Client: The target is an acetyltransferase from Cyanobacteriota, with this sequence: MLLKEKESGDLIKILDVDALVNPTKNEVLGQNQAGEEEQDPEKFPKSKLVFPSGEVLPRCWTDKNYKTH

The starting antibody Fv is: VH: QVQLVQSGAEVKKPGSSVKVSCKASGGTFSNTSTSWVRQAPGQGLEYLGYIYPGNGRTRYNQKFKGRVTITADKSTSTAYMELSSLRSEDTAVYYCARRQNIRGSSTALAYWGQGTMVTVSS VL: DVVMTQSPLSLPVTLGQPASISCRSSQSVVLPSGNNMLYWFQQRPGQSPRRLIYKASNRDSGVPDRFSGSGSGTDFTLKISRVEAEDVGVYYCMQAYVIPLTFGQGTKLEIK

The two are predicted to dock like this:
Amino acid sequence: MLLKEKESGDLIKILDVDALVNPTKNEVLGQNQAGEEEQDPEKFPKSKLVFPSGEVLPRCWTDKNYKTH
Amino acid sequence: QVQLVQSGAEVKKPGSSVKVSCKASGGTFSNTSTSWVRQAPGQGLEYLGYIYPGNGRTRYNQKFKGRVTITADKSTSTAYMELSSLRSEDTAVYYCARRQNIRGSSTALAYWGQGTMVTVSS
Amino acid sequence: DVVMTQSPLSLPVTLGQPASISCRSSQSVVLPSGNNMLYWFQQRPGQSPRRLIYKASNRDSGVPDRFSGSGSGTDFTLKISRVEAEDVGVYYCMQAYVIPLTFGQGTKLEIK
Repeated sequence: MLLKEKESGDLIKILDVDALVNPTKNEVLGQNQAGEEEQDPEKFPKSKLVFPSGEVLPRCWTDKNYKTH
Repeated sequence: QVQLVQSGAEVKKPGSSVKVSCKASGGTFSNTSTSWVRQAPGQGLEYLGYIYPGNGRTRYNQKFKGRVTITADKSTSTAYMELSSLRSEDTAVYYCARRQNIRGSSTALAYWGQGTMVTVSS
Repeated sequence: DVVMTQSPLSLPVTLGQPASISCRSSQSVVLPSGNNMLYWFQQRPGQSPRRLIYKASNRDSGVPDRFSGSGSGTDFTLKISRVEAEDVGVYYCMQAYVIPLTFGQGTKLEIK
């Protein structure tokens, strides 16, 4: 799965999808997709990630209290 | 074959800056990241950060917060590492290293430069 | 940061005998893909580091087959089946699971 880092516009390959969809996790392990080469993995705050379209992440992935709304 | 040739040894005073170069040959410079690693005398290896020359993306070890700047010049296939506000504990050999793609898999720190000794003394 | 711990730190070996170096990480260095992001380097006296093993068990081109890597998760081993005089130097493990990349303290291999 590819997401986008808000400030840079860079595409990020998500390595840990379980952490991504878990609303209790604030960070997710990913790799910057720098052209033809994958970079060393790093942790990305979910608050700095969007879908490639610019859409924000689903609230059920980022808000541990989602079911109360 | 990928070869990395670094600039010569430097002697610096505390509080100054040093800029080490790393010229690559035998591969595609723009499509491969260059990392920097240092080794103080008699000590182990310490990662400083990397640059991807294709888009200029950098990432730094937070230990060096604001003191390290890594750049690249695609026209000369050369990466640079600048360390500012030098202290005696920055005395080390500074290495550049590059990734290798093996069977479609990107692998870290495959090719190393010869190292550049930076001595910081009063 | 992921802490890498090597043992032993000093390893005197008789020529022709086997050697084994242990590396342990403070957390799993296995990607969800199953890749063990663990690397081994050799540094001969006065030389730059040389990569021996990538992703735990894969020998680099030109590395003698007496070198082998094994392990997974948090526990990894580098083995030399028969030590030769040219094997003298310091051996480092390194994790590439997450930046900053971090190295073990090094294991100095000497001929006794």

Consultant: Every structure and binding outcome here is a computed prediction, not a measurement.

Client: Numbering sequentially along each chain, the first step is VH S106T. What does it do?

Consultant: VH Ser106, in CDR-H3, only grazes target Glu37 and Glu38. Predicted binding is essentially unchanged. Threonine rests against target Glu38 and hydrogen-bonds to its backbone, and a few contacts appear elsewhere, but they bring no clear benefit. The starting design remains the current lead.

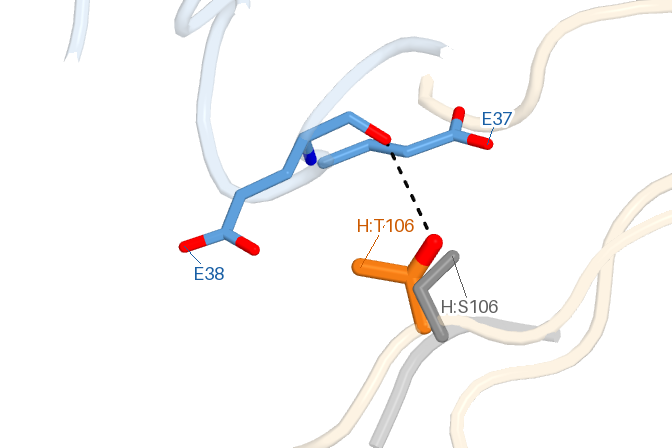
VH S106T beside target Glu37 and Glu38, with the old side chain gray, the new one orange and target residues blue. Throughout, dashed lines are the polar contacts of just the one model drawn; the discussion ignores those that don't recur across predictions.

Client: What about VL I99L?

Consultant: VL Ile99, in CDR-L3, lies against target Asp40 and Glu42 and shares a backbone-to-backbone hydrogen bond with target Pro41. Predicted binding is improved, and this becomes the current lead. Leucine keeps the same contacts, while VH Ser33 gains a hydrogen bond to target Glu37. Moving the side chain's branch point outward may let the interface settle more comfortably.

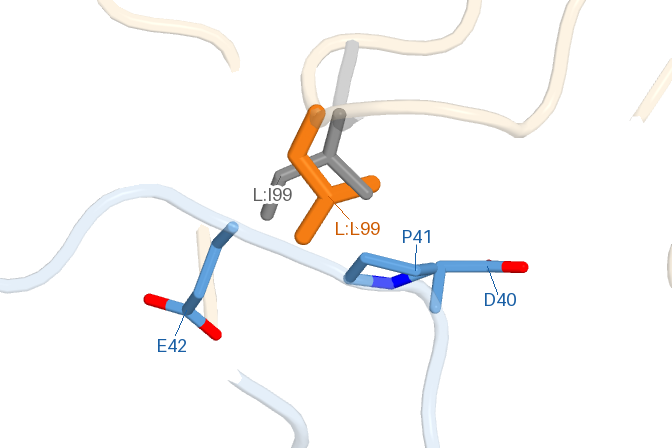
VL I99L with target Asp40, Pro41 and Glu42.

Client: And VL A96N, in the same loop?

Consultant: VL Ala96 just brushes target Asp40 and Pro41. The variant is far less likely to bind, by the model. Asparagine hydrogen-bonds to target Asp40, but VL Leu101 loses its contact with that residue, and VH Ser33 loses its bond to target Glu37. The larger side chain probably crowds a tight spot.

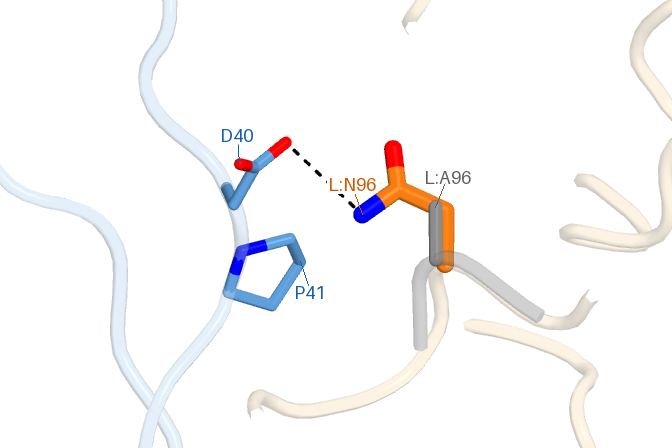
VL A96N with target Asp40 and Pro41.

Client: How does VH S106E/VL V98A fare?

Consultant: In the current lead, VH Ser106 hydrogen-bonds to the backbone of target Glu38, and VL Val98 in CDR-L3 touches target Leu29 and Glu42. The pair is predicted to be harmful. Glutamate brings a negative charge close to target Glu37, while alanine hardly reaches target Leu29 and Pro41. Repulsion, lost packing or both could be responsible.

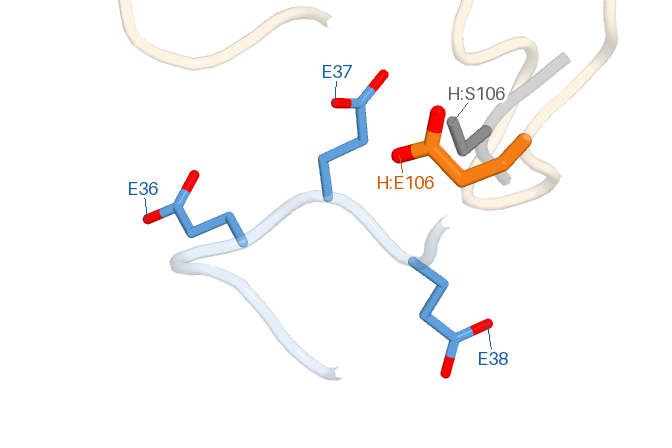
VH S106E with target Glu36, Glu37 and Glu38.

Client: What happens with VL V30L?

Consultant: VL Val30, in CDR-L1, has no consistent contact with the target. Predicted binding stays about the same. Leucine makes none either, which probably explains the indifference, and the current lead keeps valine.

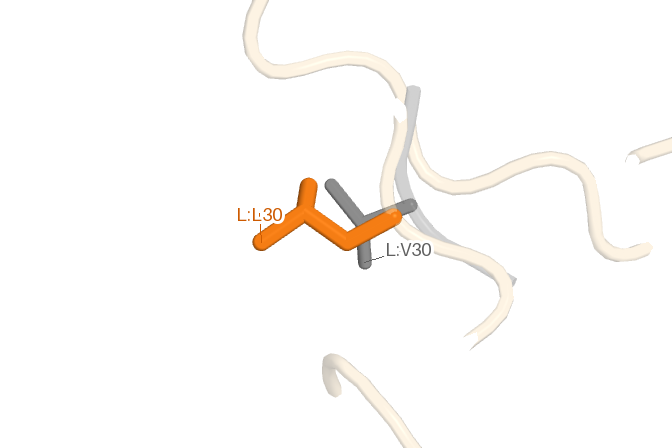
VL V30L, with no target residue near enough to be drawn.

Client: And VL M37R?

Consultant: VL Met37, also in CDR-L1, makes no lasting target contact. By the model, this variant is more likely to bind, and it becomes the current lead. Arginine forms a salt bridge with target Asp40. Its long, positive side chain appears to suit this acidic loop, offering a charge pairing that methionine cannot.

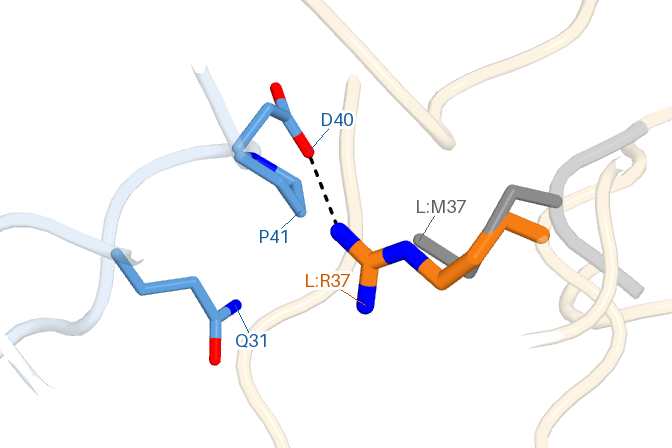
VL M37R with target Gln31, Asp40 and Pro41.

Client: What comes of VH Y52H/VL N35E?

Consultant: VH Tyr52, in CDR-H2, lies against target Ala34 and Glu37 and hydrogen-bonds to the former's backbone. VL Asn35, in CDR-L1, has no stable target partner. The pair is predicted to be helpful, so both edits join the current lead.

Histidine keeps only the packing against target Ala34, and the glutamate finds no regular partner. However, VH Thr32 now touches target Glu37, and VH Asn55 hydrogen-bonds to target Asn32. The smaller ring may let its neighbours approach, though neither edit can be credited alone.

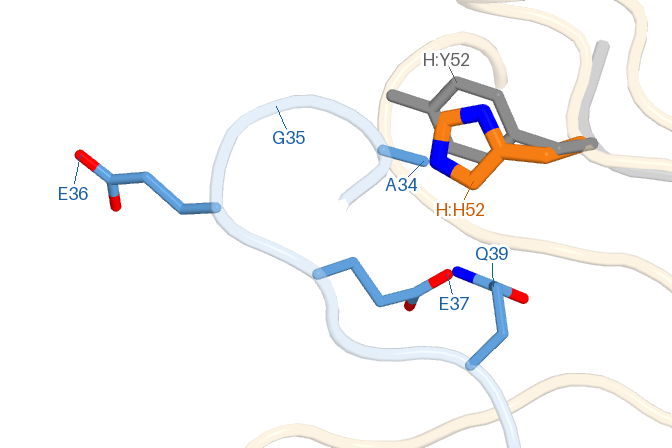
VH Y52H with target Ala34, Gly35, Glu36, Glu37 and Gln39.

Client: What does VH T32V do?

Consultant: VH Thr32, in CDR-H1, rests against target Glu37. Predicted binding is sharply reduced. Valine scarcely touches that glutamate, and the bond from VH Asn55 to target Asn32 disappears. Since the two side chains are similar in size, threonine's hydroxyl probably matters, either in suiting the charged surroundings or in holding the loop's shape.

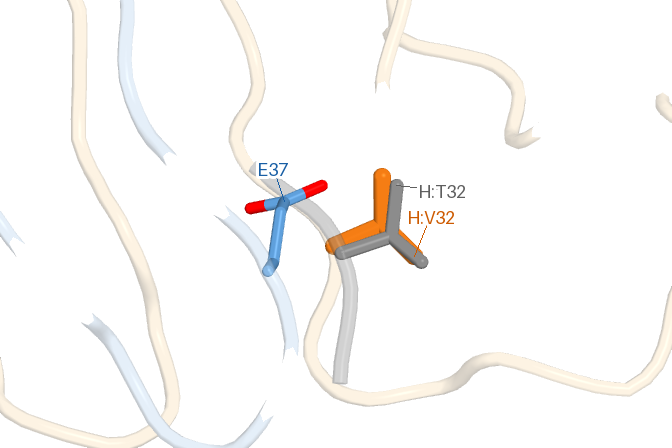
VH T32V with target Glu37.

Client: How about VL L99E?

Consultant: VL Leu99 sits against target Asp40 and Glu42, with its backbone bonded to target Pro41. The model makes this variant less likely to bind. The backbone bond survives, but packing against target Asp40 gives way to a close approach of like charges. Repulsion is the likely cost, one that neither leucine nor isoleucine incurs.

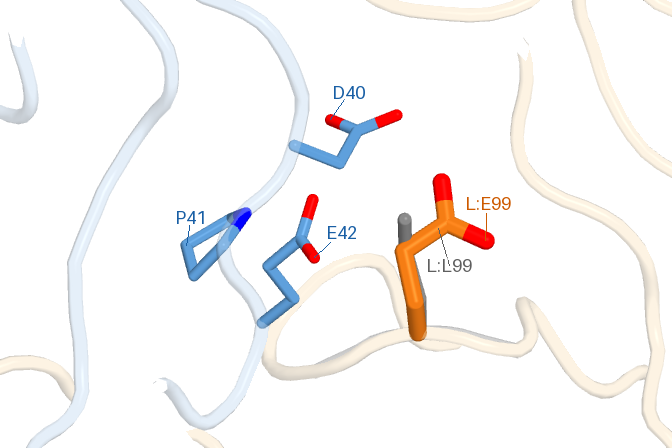
VL L99E with target Asp40, Pro41 and Glu42.

Client: The next step is VH S33N/VL R37M. What is predicted?

Consultant: VH Ser33, in CDR-H1, hydrogen-bonds to target Glu37 and Gln39, and VL Arg37 pairs with target Asp40. Together the edits are predicted to be very harmful. Asparagine keeps only the bond to target Gln39, methionine gives up the salt bridge, and VH Tyr50, VH Asn55 and VL Leu31 lose contacts. Undoing the earlier arginine edit probably contributes, but asparagine's share cannot be separated.

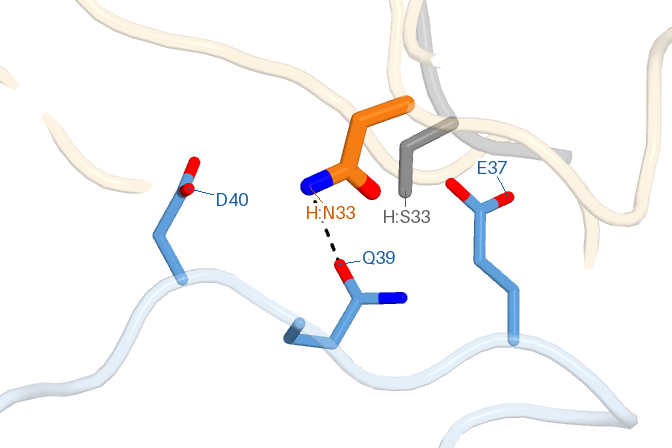
VH S33N with target Glu37, Gln39 and Asp40.

Client: And VH Y50R?

Consultant: VH Tyr50, in CDR-H2, leans on target Gln39. Predicted binding is greatly reduced. Arginine only skims target Gln39 and Glu42. Although VH Arg99 gains a salt bridge to target Glu37, VH Arg57 loses one to target Glu5, and both it and VH Asn55 let go of target Asn32. The aromatic ring seems to provide support that extra positive charge cannot replace.

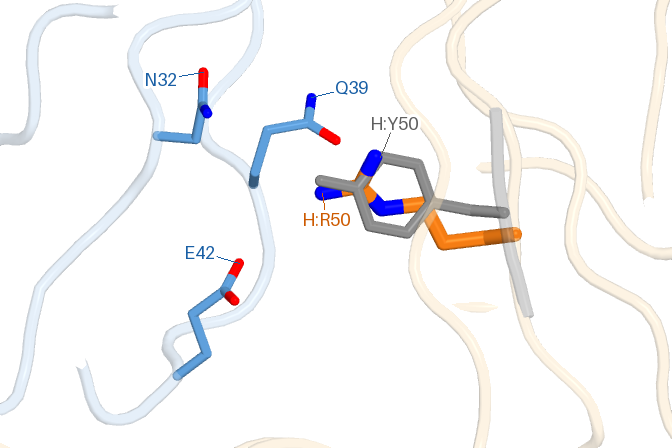
VH Y50R with target Asn32, Gln39 and Glu42.

Client: What about VH T32V/H52Y?

Consultant: VH Thr32 touches target Glu37, and VH His52 touches target Ala34. This design is much less likely to bind, by the model. Tyrosine keeps the alanine contact and VH Arg99 gains a salt bridge to target Glu37, but valine barely reaches that glutamate and VH Asn55 loses its bond. The valine edit alone carries a large predicted penalty, and restoring tyrosine does not rescue it.

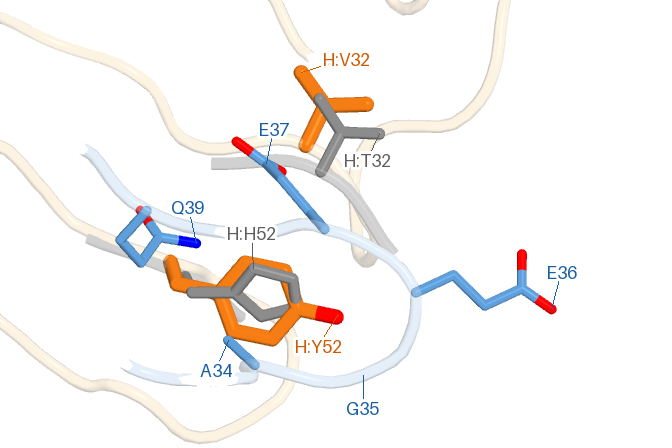
VH T32V/H52Y with target Ala34, Gly35, Glu36, Glu37 and Gln39.

Client: How does VH H52Q/VL L31Y compare?

Consultant: VH His52 meets target Ala34, while VL Leu31 in CDR-L1 meets target Leu15. The combination is predicted to be strongly harmful. Both new residues touch more: glutamine adds target Gln39 and a hydrogen bond to target Glu37, and tyrosine adds target Leu29 and Pro41. Yet VH Ser33 and VH Arg99 each lose a contact with target Glu37, and VL Arg37 loses its salt bridge. The new interactions may displace more valuable ones, with either edit possibly responsible.

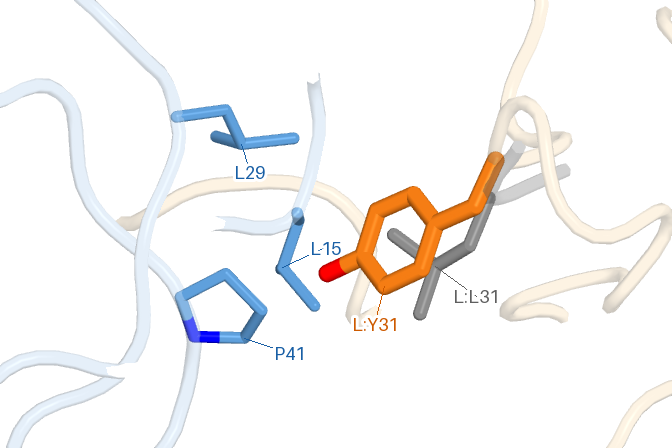
VL L31Y with target Leu15, Leu29 and Pro41.

Client: And VH N31Q/R99K?

Consultant: VH Asn31, in CDR-H1, grazes target Glu37. VH Arg99, in CDR-H3, lies against that residue and forms a salt bridge with target Asp40. Predicted binding is reduced. Both replacements keep the same contacts, so these do not explain the drop or show which edit causes it.

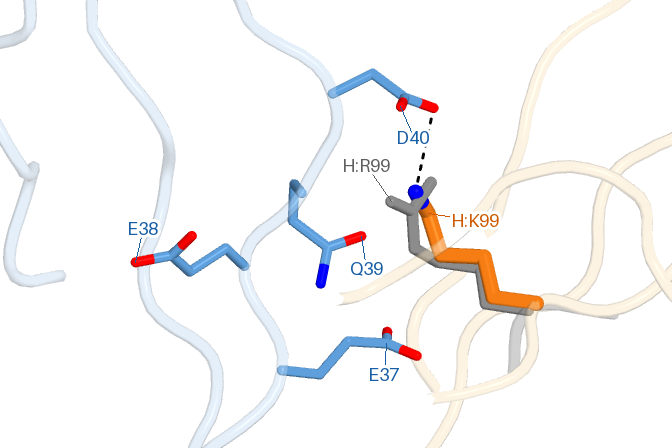
VH R99K with target Glu37, Glu38, Gln39 and Asp40.

Client: What follows from VH R57L?

Consultant: VH Arg57, in CDR-H2, forms salt bridges with target Glu5, Asp10 and Glu42 and touches target Asn32. The edit is predicted to be roughly harmless, and the current lead stands. Leucine retains only the asparagine contact. VH Asn55 loses its bond, while VH His52 gains contacts with target Ala34 and Glu37. Those gains may compensate, or the salt bridges may be worth little in competition with water.

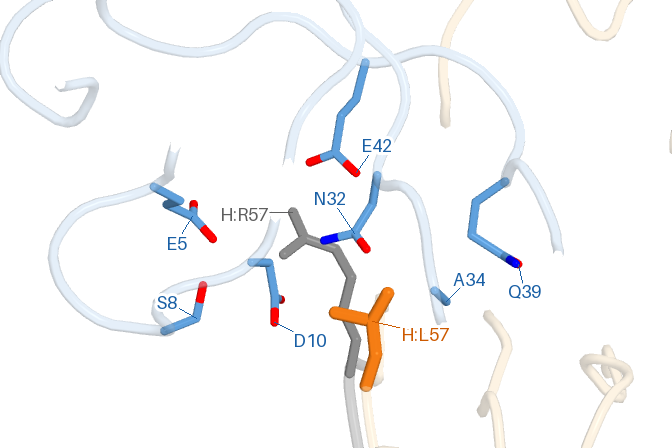
VH R57L with nearby target residues including Glu5, Asp10, Asn32 and Glu42.

Client: How about VL Y97F?

Consultant: VL Tyr97, in CDR-L3, rests on target Leu29. Predicted binding is about unchanged, so tyrosine stays. Phenylalanine makes the same contact, suggesting that the ring serves this hydrophobic spot without needing a hydroxyl.

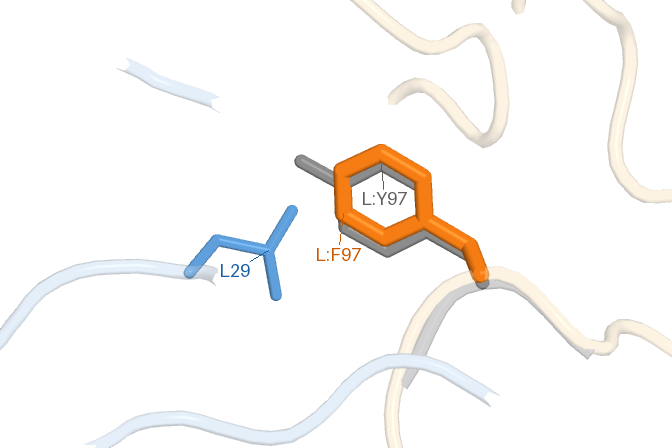
VL Y97F with target Leu29.

Client: What does VH S33F do?

Consultant: VH Ser33 hydrogen-bonds to target Glu37 and Gln39, also reaching the glutamate through its backbone. By the model, binding becomes far less likely. Phenylalanine lies against target Gln39 without those bonds, and VH Thr32, Tyr50 and His52 lose their packing. Target Glu38 now pairs with VL Lys55 but also approaches the like-charged VL Glu35. The bulky ring probably pushes the target loop out of position.

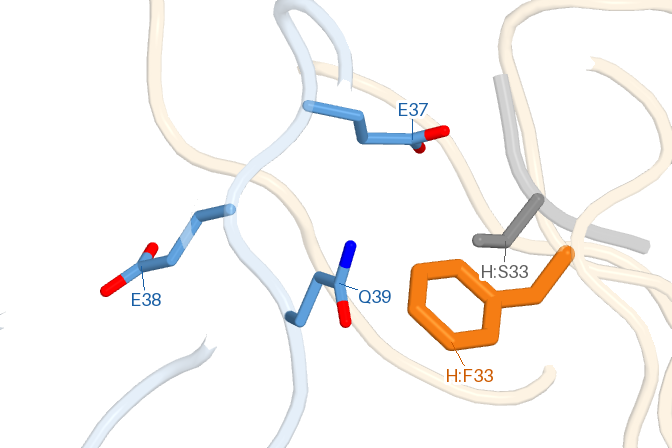
VH S33F with target Glu37, Glu38 and Gln39.

Client: And VH H52Y/A110Y?

Consultant: VH His52 touches target Ala34, while VH Ala110 in CDR-H3 has no persistent target contact. Predicted binding is reduced. VH Tyr52 regains its bond to the backbone of target Ala34 and its contact with target Glu37, but VH Thr32, Asn55 and Ser106 lose their contacts. VH Tyr110 finds no stable target partner. This fits a preference for histidine at VH position 52, although an indirect effect of the other edit remains possible.

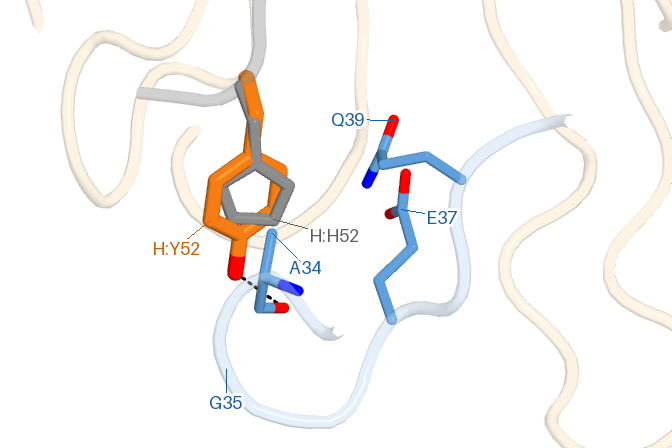
VH H52Y with target Ala34, Gly35, Glu37 and Gln39.

Client: Which design ranks highest overall?

Consultant: The one carrying VH Y52H and VL N35E/M37R/I99L. By the model, it is far more likely to bind than the starting design, and its interface is predicted with confidence. Its sequence is: VH: QVQLVQSGAEVKKPGSSVKVSCKASGGTFSNTSTSWVRQAPGQGLEYLGYIHPGNGRTRYNQKFKGRVTITADKSTSTAYMELSSLRSEDTAVYYCARRQNIRGSSTALAYWGQGTMVTVSS VL: DVVMTQSPLSLPVTLGQPASISCRSSQSVVLPSGENRLYWFQQRPGQSPRRLIYKASNRDSGVPDRFSGSGSGTDFTLKISRVEAEDVGVYYCMQAYVLPLTFGQGTKLEIK

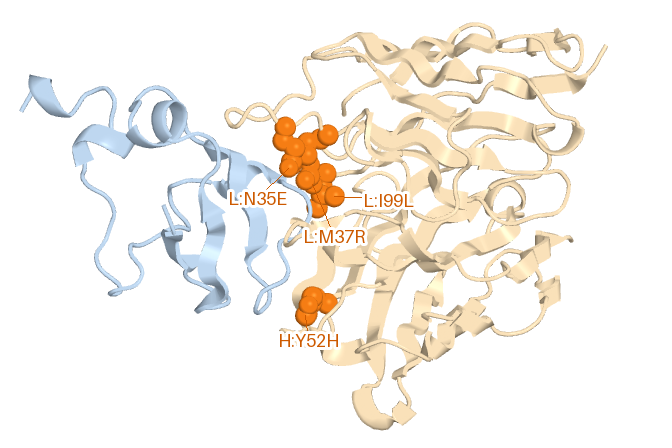
The whole final complex, with the target pale blue, the binder pale orange and the side chains that differ from the start as orange spheres.

Client: So what does this target want from a binder?

Consultant: The predictions favor a close fit around the target's acidic stretch from Glu37 to Glu42. On VH, that means small polar residues, Thr32 and Ser33, at target Glu37, and the ring of VH Tyr50 against target Gln39. VH His52 and Arg99 also appear preferable, though that evidence comes only from paired edits. On VL, they favor positive Arg37 facing target Asp40, uncharged leucine at position 99 and a small residue at position 96.

There is more latitude elsewhere: VH position 57 tolerates leucine, VH position 106 threonine, and VL position 97 phenylalanine.

The predictions disfavor bulk at VH position 33 or VL position 96, valine at VH position 32, and negative charge close to target Asp40 or, less certainly, Glu37. Positive charge appears useful where it reaches a partner without disturbing the fit, and added contacts seem a poor trade when they cost the existing hold on the acidic loop.